User: The target is a winged helix-turn-helix domain-containing protein from Pseudomonas.

Target sequence: MDSTNQNINTCSTQSASIRSWLEAGKTITAGEALKQFSCFRLAARINDLRAEGMQISSRQIAVTNAQGKKVRVAEYELAKKVSA

Starting nanobody, numbered sequentially along the chain: QVQLVESGGGSVQAGGSLRLSCAASGNFSSLLYMGWFRQGPGKEREGVASITISDGSTYYTDSVKGRFTISQDNAKNTIYLQMNSLKPEDTAMYFCAGIGIDDDTPGGGGLIDYWGRGTQVTVSS

Predicted starting complex, target first:
Amino acid sequence: MDSTNQNINTCSTQSASIRSWLEAGKTITAGEALKQFSCFRLAARINDLRAEGMQISSRQIAVTNAQGKKVRVAEYELAKKVSA
Amino acid sequence: QVQLVESGGGSVQAGGSLRLSCAASGNFSSLLYMGWFRQGPGKEREGVASITISDGSTYYTDSVKGRFTISQDNAKNTIYLQMNSLKPEDTAMYFCAGIGIDDDTPGGGGLIDYWGRGTQVTVSS
């Protein structure tokens, strides 16, 4: 019943939201975490989820900074299951 | 390093308007996102509005949609929060925040957050 008991910006609430996002097969960056979950510290939440046993992979992607330059930031996703 | 300085806070009656400003100085080009957060008495800090600096796309928390507008003036390295139809529950310390690249993080993707000292907004009935 997460939507009826909004504890905005708590670590457990942000981690639960990010977990659900990743489990739905979506990728996430710091900008998306800020917009979707008001999460300012995505890397810390990813570290918490990894400590809980989630298999989360990351890669660098290009985004544009305030001067129009391409810079690289982490994008996270749930690691793919092993198909046997 | 980026320094953020808020201004424009004050007291206003319910239904009134205020415009907050946040001037960024220092390495503004390192910023990817900026936004406004607020903390009411006895409450946790909550996100209010944010903007992606490169393309101007915006986000708002539900309680302020239609009443608040975030905008940017990149020539002045400044973002604004236009607050209309203010309610007593909007009373809070409002903080400007930014997220930028931390050049010291190996492998890229490291981010650092910057915060202003806050500006008080008080809405009386």

Advisor: Every structure here, and every gain, loss or lack of change, is a computed estimate rather than a measurement.

User: What does Y59F do in the nanobody?

Advisor: Y59F is predicted to be neutral, so the starting design remains the baseline. In CDR2, Tyr59 rests against target Lys35, and phenylalanine does the same. The hydroxyl appears to add little in this setting.

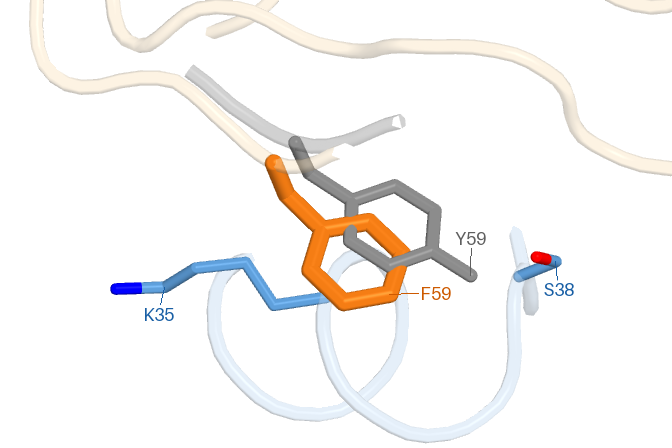
Y59F beside target Lys35 and Ser38, with the old side chain gray, the new one orange and target residues blue. These views use one predicted model apiece and draw its polar contacts as dashes; the description keeps to bonds found in a majority of the models.

User: What about I101W, in CDR3?

Advisor: Predicted affinity holds steady, and the mutation is not kept. Ile101 contacts target Val71, while tryptophan also reaches Arg72 and Val73 along that strand. Binder Ser29 gains a backbone hydrogen bond with target Ala66, but binder Gly109 loses its bond with target Arg72, so the changes may offset each other.

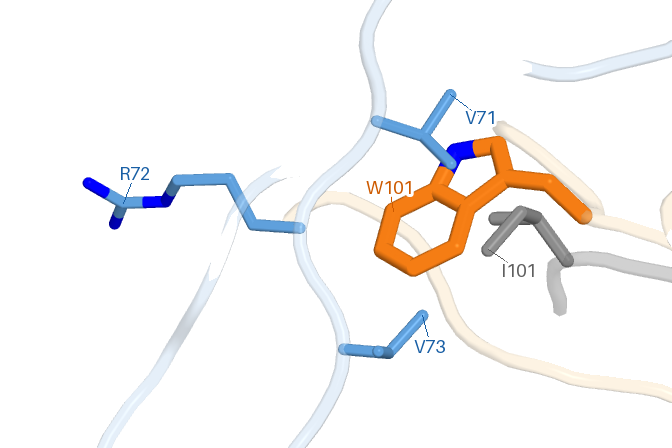
I101W with target Val71, Arg72 and Val73.

User: How does I53L+I99F fare?

Advisor: It is a predicted gain and becomes the baseline. Leu53 in CDR2 keeps isoleucine's contact with target Ala66, and Phe99 in CDR3 keeps those with target Leu34 and Phe40. Binder Glu44 now meets target Thr10, while binder Ala97 leaves Phe40 and Gly109 loses its bond to Arg72. An aromatic ring may fill the hydrophobic Leu34 and Phe40 patch better, but neither mutation is tested alone.

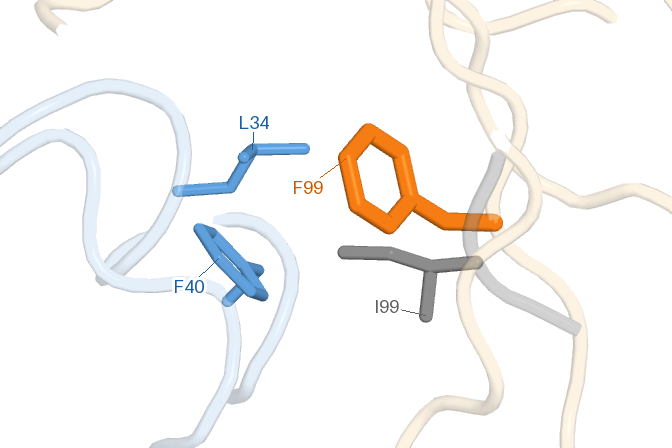
I99F with target Leu34 and Phe40.

User: And I101V on that baseline?

Advisor: I101V is predicted to be harmless but no help, so Ile101 stays. Isoleucine now touches target Val71 and Val73, whereas the shorter valine reaches only Val71. The Val73 contact seems dispensable.

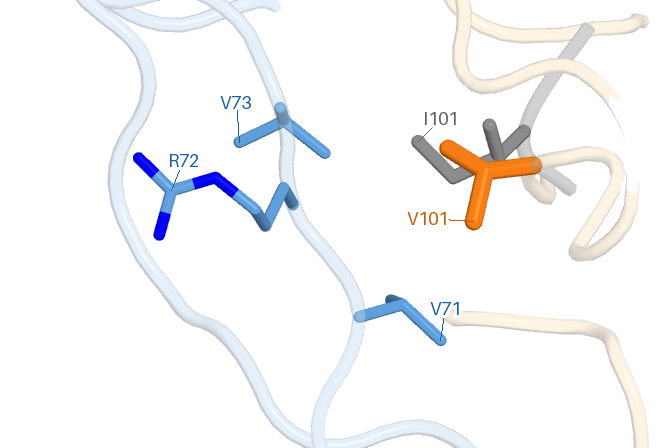
I101V with target Val71, Arg72 and Val73.

User: What happens with S29G, in CDR1?

Advisor: Predicted affinity rises, and Gly29 joins the baseline. Ser29 lies against target Gln67 and shares a backbone hydrogen bond with it. Glycine keeps that bond and adds others from its backbone to target Asn65 and Ala66. Lacking a side chain, it can adopt backbone angles that serine finds costly, which may let CDR1 follow the target more closely.

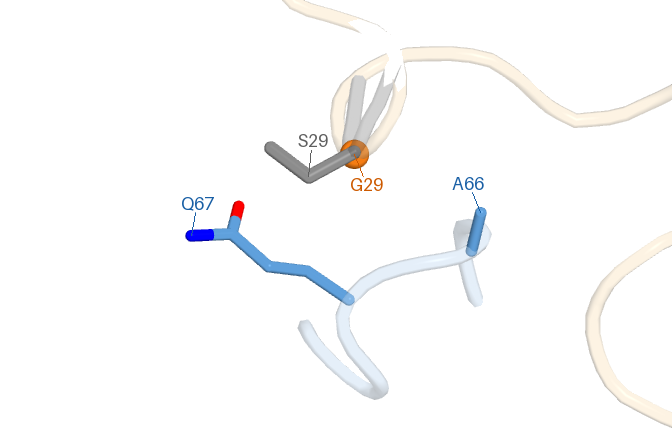
S29G with target Ala66 and Gln67.

User: What is the effect of Y33F+I101L?

Advisor: The pair is a large predicted loss and is dropped. Phe33 in CDR1 retains tyrosine's contacts with target Gly31 and Leu34. Leu101 settles against target Val71, Arg72 and Val73, which isoleucine only grazes in this baseline. These contacts do not explain the loss, and either mutation could be responsible.

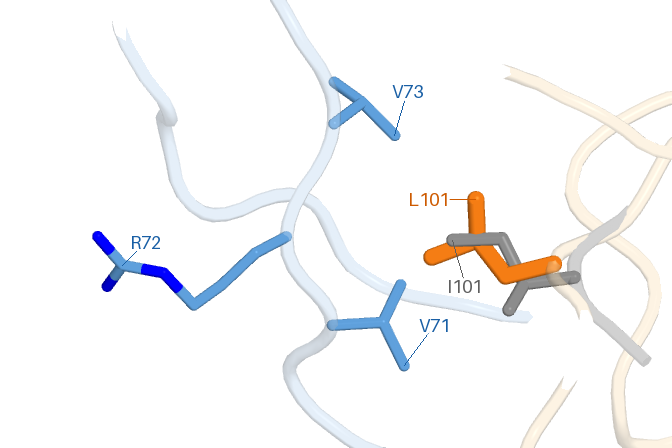
I101L with target Val71, Arg72 and Val73.

User: What does I101V do with Gly29 in place?

Advisor: It is again predicted to be neutral, leaving the baseline unchanged. Valine exchanges isoleucine's faint contacts with target Val71, Arg72 and Val73 for a firmer one with Val71 alone. Either beta-branched side chain appears adequate here.

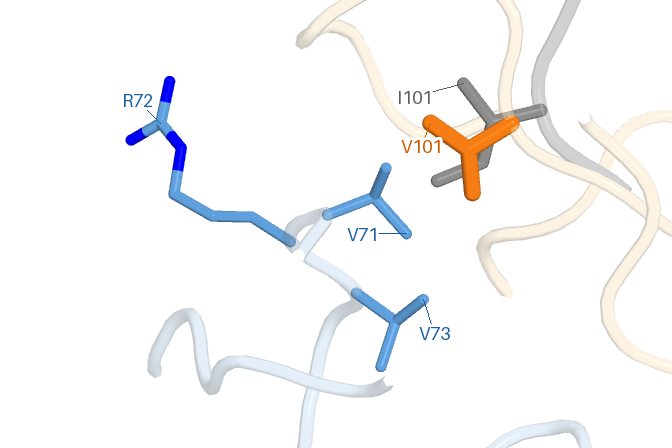
I101V beside target Val71, Arg72 and Val73.

User: How about F28L+Y59T?

Advisor: Predicted affinity falls sharply, so the variant is set aside. In CDR1, Phe28 sits against target Ala66, which leucine hardly reaches. Thr59 still contacts target Lys35 but lacks the hydrogen bond Tyr59 makes to its backbone in this baseline. Binder Gly29 also loses its backbone bonds with target Ala66 and Gln67, although binder Gly107 gains one to target Gln60. A loosened CDR1 is a plausible cause, but this variant cannot separate the mutations.

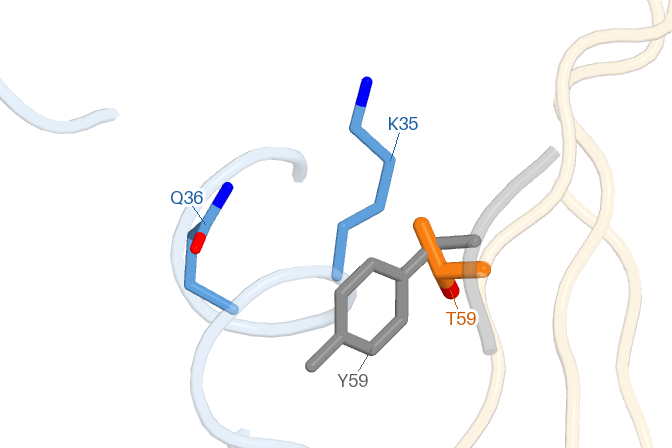
Y59T with target Lys35 and Gln36.

User: What does Y33L do?

Advisor: Y33L is predicted to be harmful, and Tyr33 stays. Tyrosine covers Gly31 and Leu34 on a target helix, while leucine holds only Leu34. Binder Tyr59 picks up target Gln36, and binder Phe28 loses target Ala66. A flat ring probably suits the shallow surface at a glycine better than a branched side chain does.

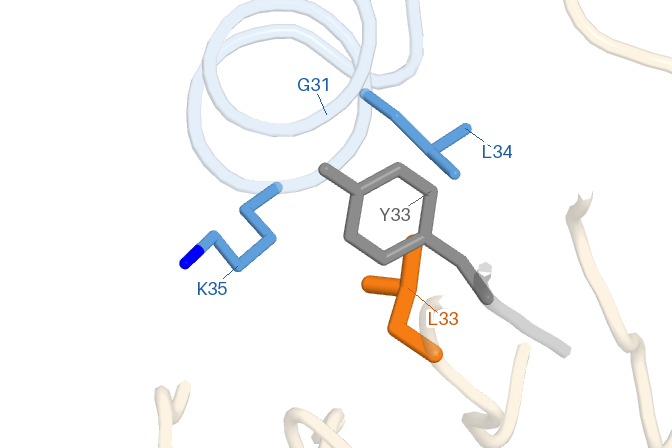
Y33L with target Gly31, Leu34 and Lys35.

User: And L31V, also in CDR1?

Advisor: It is predicted to be strongly deleterious and is discarded. Binder Leu31 forms a backbone hydrogen bond with target Ala66, whereas valine only brushes that residue. Binder Phe28 also loses Ala66, and Gly29 loses its bonds to Ala66 and Gln67. Branching next to the backbone may distort the loop.

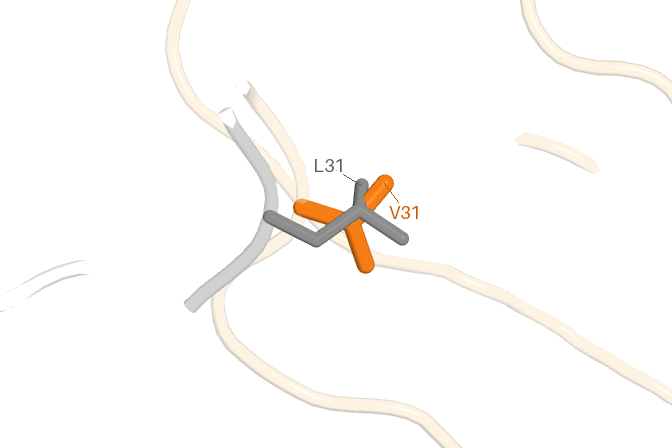
L31V, with no target residue close enough to be drawn.

User: What about L31S?

Advisor: This too is a large predicted loss, so Leu31 remains. Serine preserves the backbone bond to target Ala66, though binder Phe28 again loses its contact there. That bond is evidently not enough. Together, the two substitutions suggest that leucine's side chain supports the shape of CDR1 in a way these smaller residues cannot.

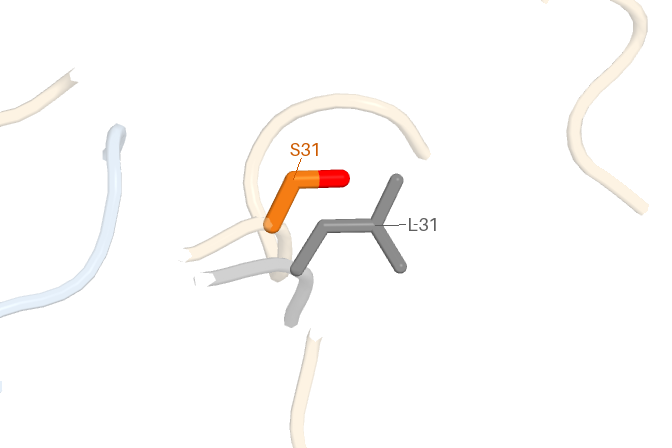
L31S, with no target residue near enough to appear.

User: How does F99R turn out?

Advisor: Predicted affinity falls steeply, and the baseline stands. Phe99 lies against target Leu34 and Phe40, but with arginine the complex cannot be modelled reliably, so its contacts are unknown. Placing a charge on that hydrophobic patch, near target Arg41, is likely to be unfavorable.

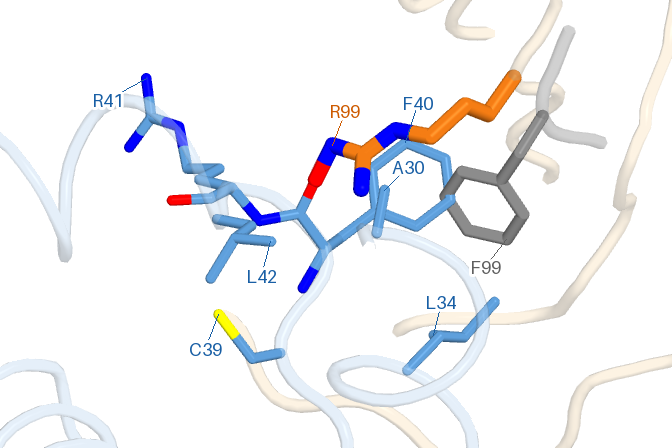
F99R with target Ala30, Leu34, Cys39, Phe40, Arg41 and Leu42.

User: What comes of G29T+G109S?

Advisor: The variant is predicted to be deleterious and is not adopted. Thr29 touches target Gln67 but lacks glycine's backbone bonds to Asn65, Ala66 and Gln67. In CDR3, position 109 merely shifts from skimming target Ala74 to skimming Ala43. Binder Leu32 gains target Val71, while Phe28 loses Ala66. The missing CDR1 bonds offer a likely explanation, though Ser109 may contribute.

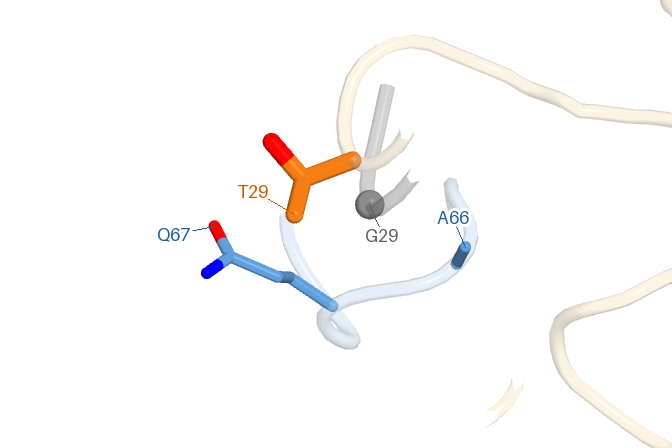
G29T with target Ala66 and Gln67.

User: And S50G+G109R?

Advisor: Predicted affinity is about the same, and neither mutation is kept. Ser50 in CDR2 lightly touches target Leu34 and Lys35, while glycine makes no lasting contact. Arg109 grazes target Ala43 where glycine grazes Ala74. Binder Phe37 loses Leu34, and binder Thr52 loses a hydrogen bond to Lys35. Neither replaced residue seems to contribute much, unless their effects cancel.

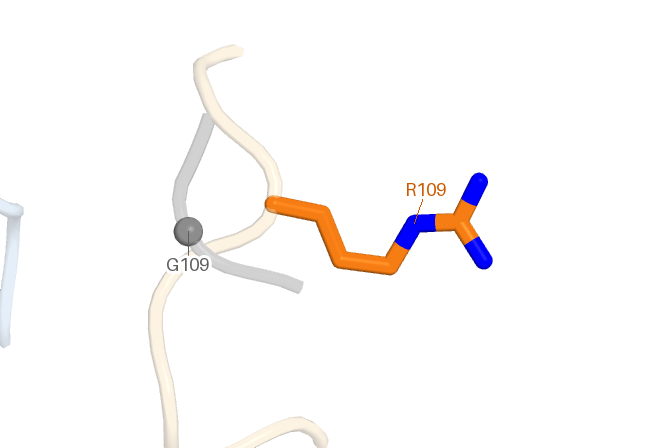
G109R, with no target residue close enough to be drawn.

User: What does F99W+L111W do?

Advisor: It is predicted to be very harmful, so both are dropped. Trp99 keeps target Leu34 but loses phenylalanine's contact with Phe40. In CDR3, Trp111 meets target Ala30 just as leucine does. Two bulky rings may crowd this patch, though their separate costs are unknown.

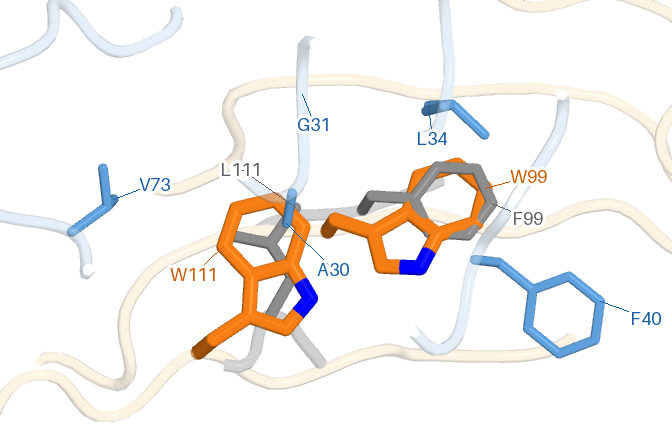
F99W+L111W with target Ala30, Gly31, Leu34, Phe40 and Val73.

User: What about L111Y by itself?

Advisor: L111Y is a predicted loss, and leucine stays. Both side chains contact target Ala30, but with tyrosine, binder Gly47 loses its backbone hydrogen bond to target Ser38. The larger, more polar ring may shift how the nanobody sits.

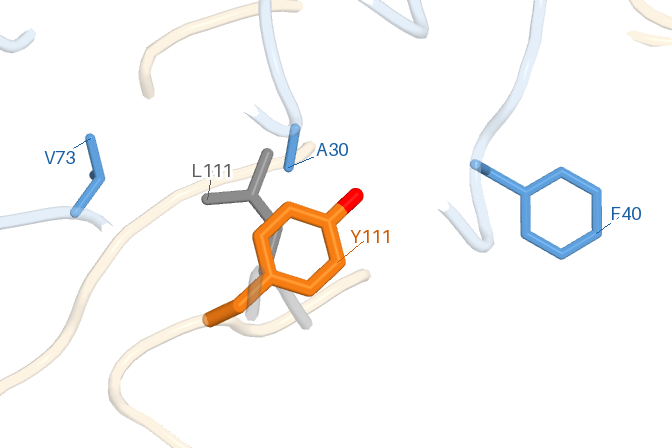
L111Y with target Ala30, Phe40 and Val73.

User: How does S50Y fare?

Advisor: S50Y is predicted to be beneficial and enters the baseline. Where serine scarcely reaches target Leu34 and Lys35, tyrosine presses against both and against Ser38, to which it also hydrogen bonds. Its ring apparently fills spare room beside the helix while offering a polar tip. Binder Glu44 also gains target Asn7. Together these seem to outweigh the contacts that binder Phe28, Phe37 and Gly47 lose with target Ala66, Leu34 and Ser38, respectively.

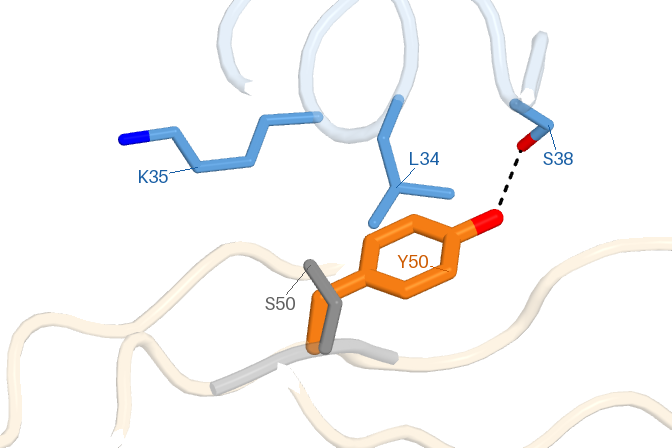
S50Y with target Leu34, Lys35 and Ser38.

User: What happens with Y59T+D103E?

Advisor: Predicted affinity rises, and both mutations are carried forward. Thr59 contacts target Lys35 as tyrosine does, and neither Asp103 nor Glu103 in CDR3 has a stable target contact, so the contacts leave the gain unexplained. Y59T also appears in the unfavorable pair with F28L, but here Tyr59 has no hydrogen bond to lose, and a smaller residue might accommodate Tyr50. Neither mutation can be credited alone.

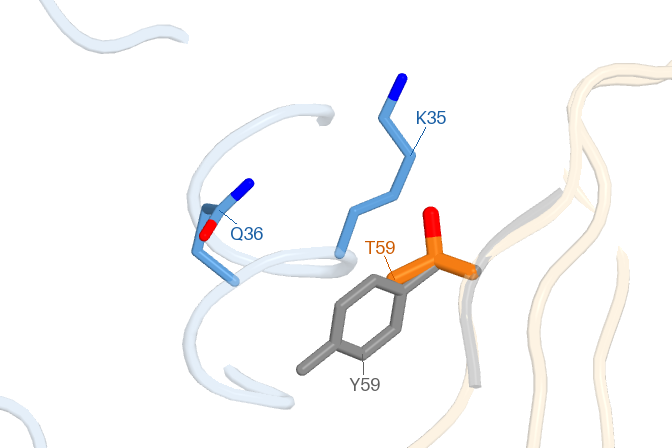
Y59T beside target Lys35 and Gln36.

User: And F28Y+I101V?

Advisor: The pair is predicted to be neutral, and the baseline is unchanged. Tyr28 rests against target Ala66, which Phe28 now only brushes, while Val101 keeps target Val71 and gives up Val73. These small changes may balance or simply matter little.

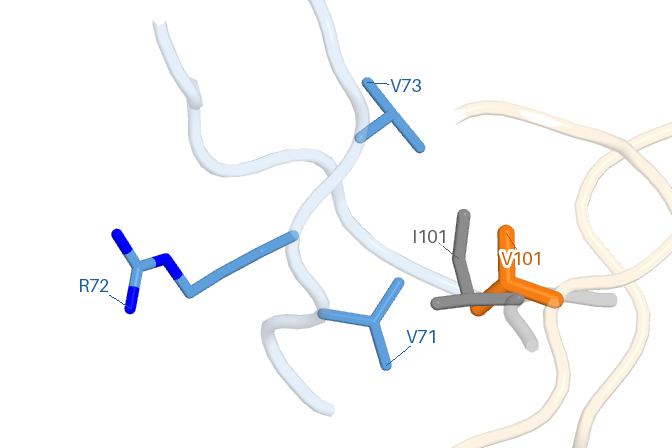
I101V with target Val71, Arg72 and Val73.

User: Which design is best overall?

Advisor: The nanobody carrying S29G+S50Y+I53L+Y59T+I99F+D103E shows a large predicted gain over the start, and its interface is modelled with confidence.

Final sequence: QVQLVESGGGSVQAGGSLRLSCAASGNFGSLLYMGWFRQGPGKEREGVAYITLSDGSTTYTDSVKGRFTISQDNAKNTIYLQMNSLKPEDTAMYFCAGFGIDEDTPGGGGLIDYWGRGTQVTVSS

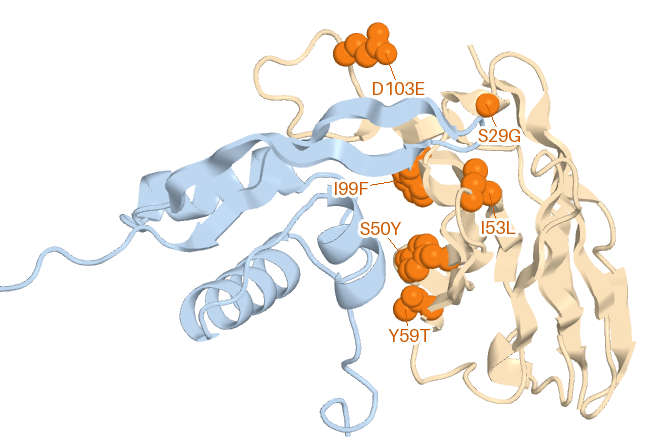
The final complex, with the target pale blue, the binder pale orange and side chains that differ from the start as orange spheres.

User: What does this target want from a binder?

Advisor: The predictions favor hydrophobic cover for target Ala30, Gly31, Leu34 and Phe40, supplied by binder Tyr33, Phe99 and Leu111. Binder Phe37, Trp115 and Asp113 also surround Phe40, and Asp113 forms a salt bridge with target Arg41, although no variant tests those positions. At binder position 50, they favor a tyrosine that reaches target Leu34 and Lys35 and hydrogen bonds to Ser38.

They also favor a CDR1 backbone paired with target Ala66 and Gln67, with glycine at binder position 29 and leucine at 31. Position 101, facing target Val71, is more forgiving and accepts isoleucine, valine or tryptophan. Position 59 keeps contact with target Lys35 with or without a ring, though threonine's value may depend on the accompanying mutations.

In the binder, the predictions argue against arginine at 99, valine or serine at 31, leucine at 33 and tyrosine at 111. They also disfavor Y33F+I101L, F28L+Y59T, G29T+G109S and F99W+L111W as pairs. Extra bulk or extra contacts alone do not ensure a predicted gain.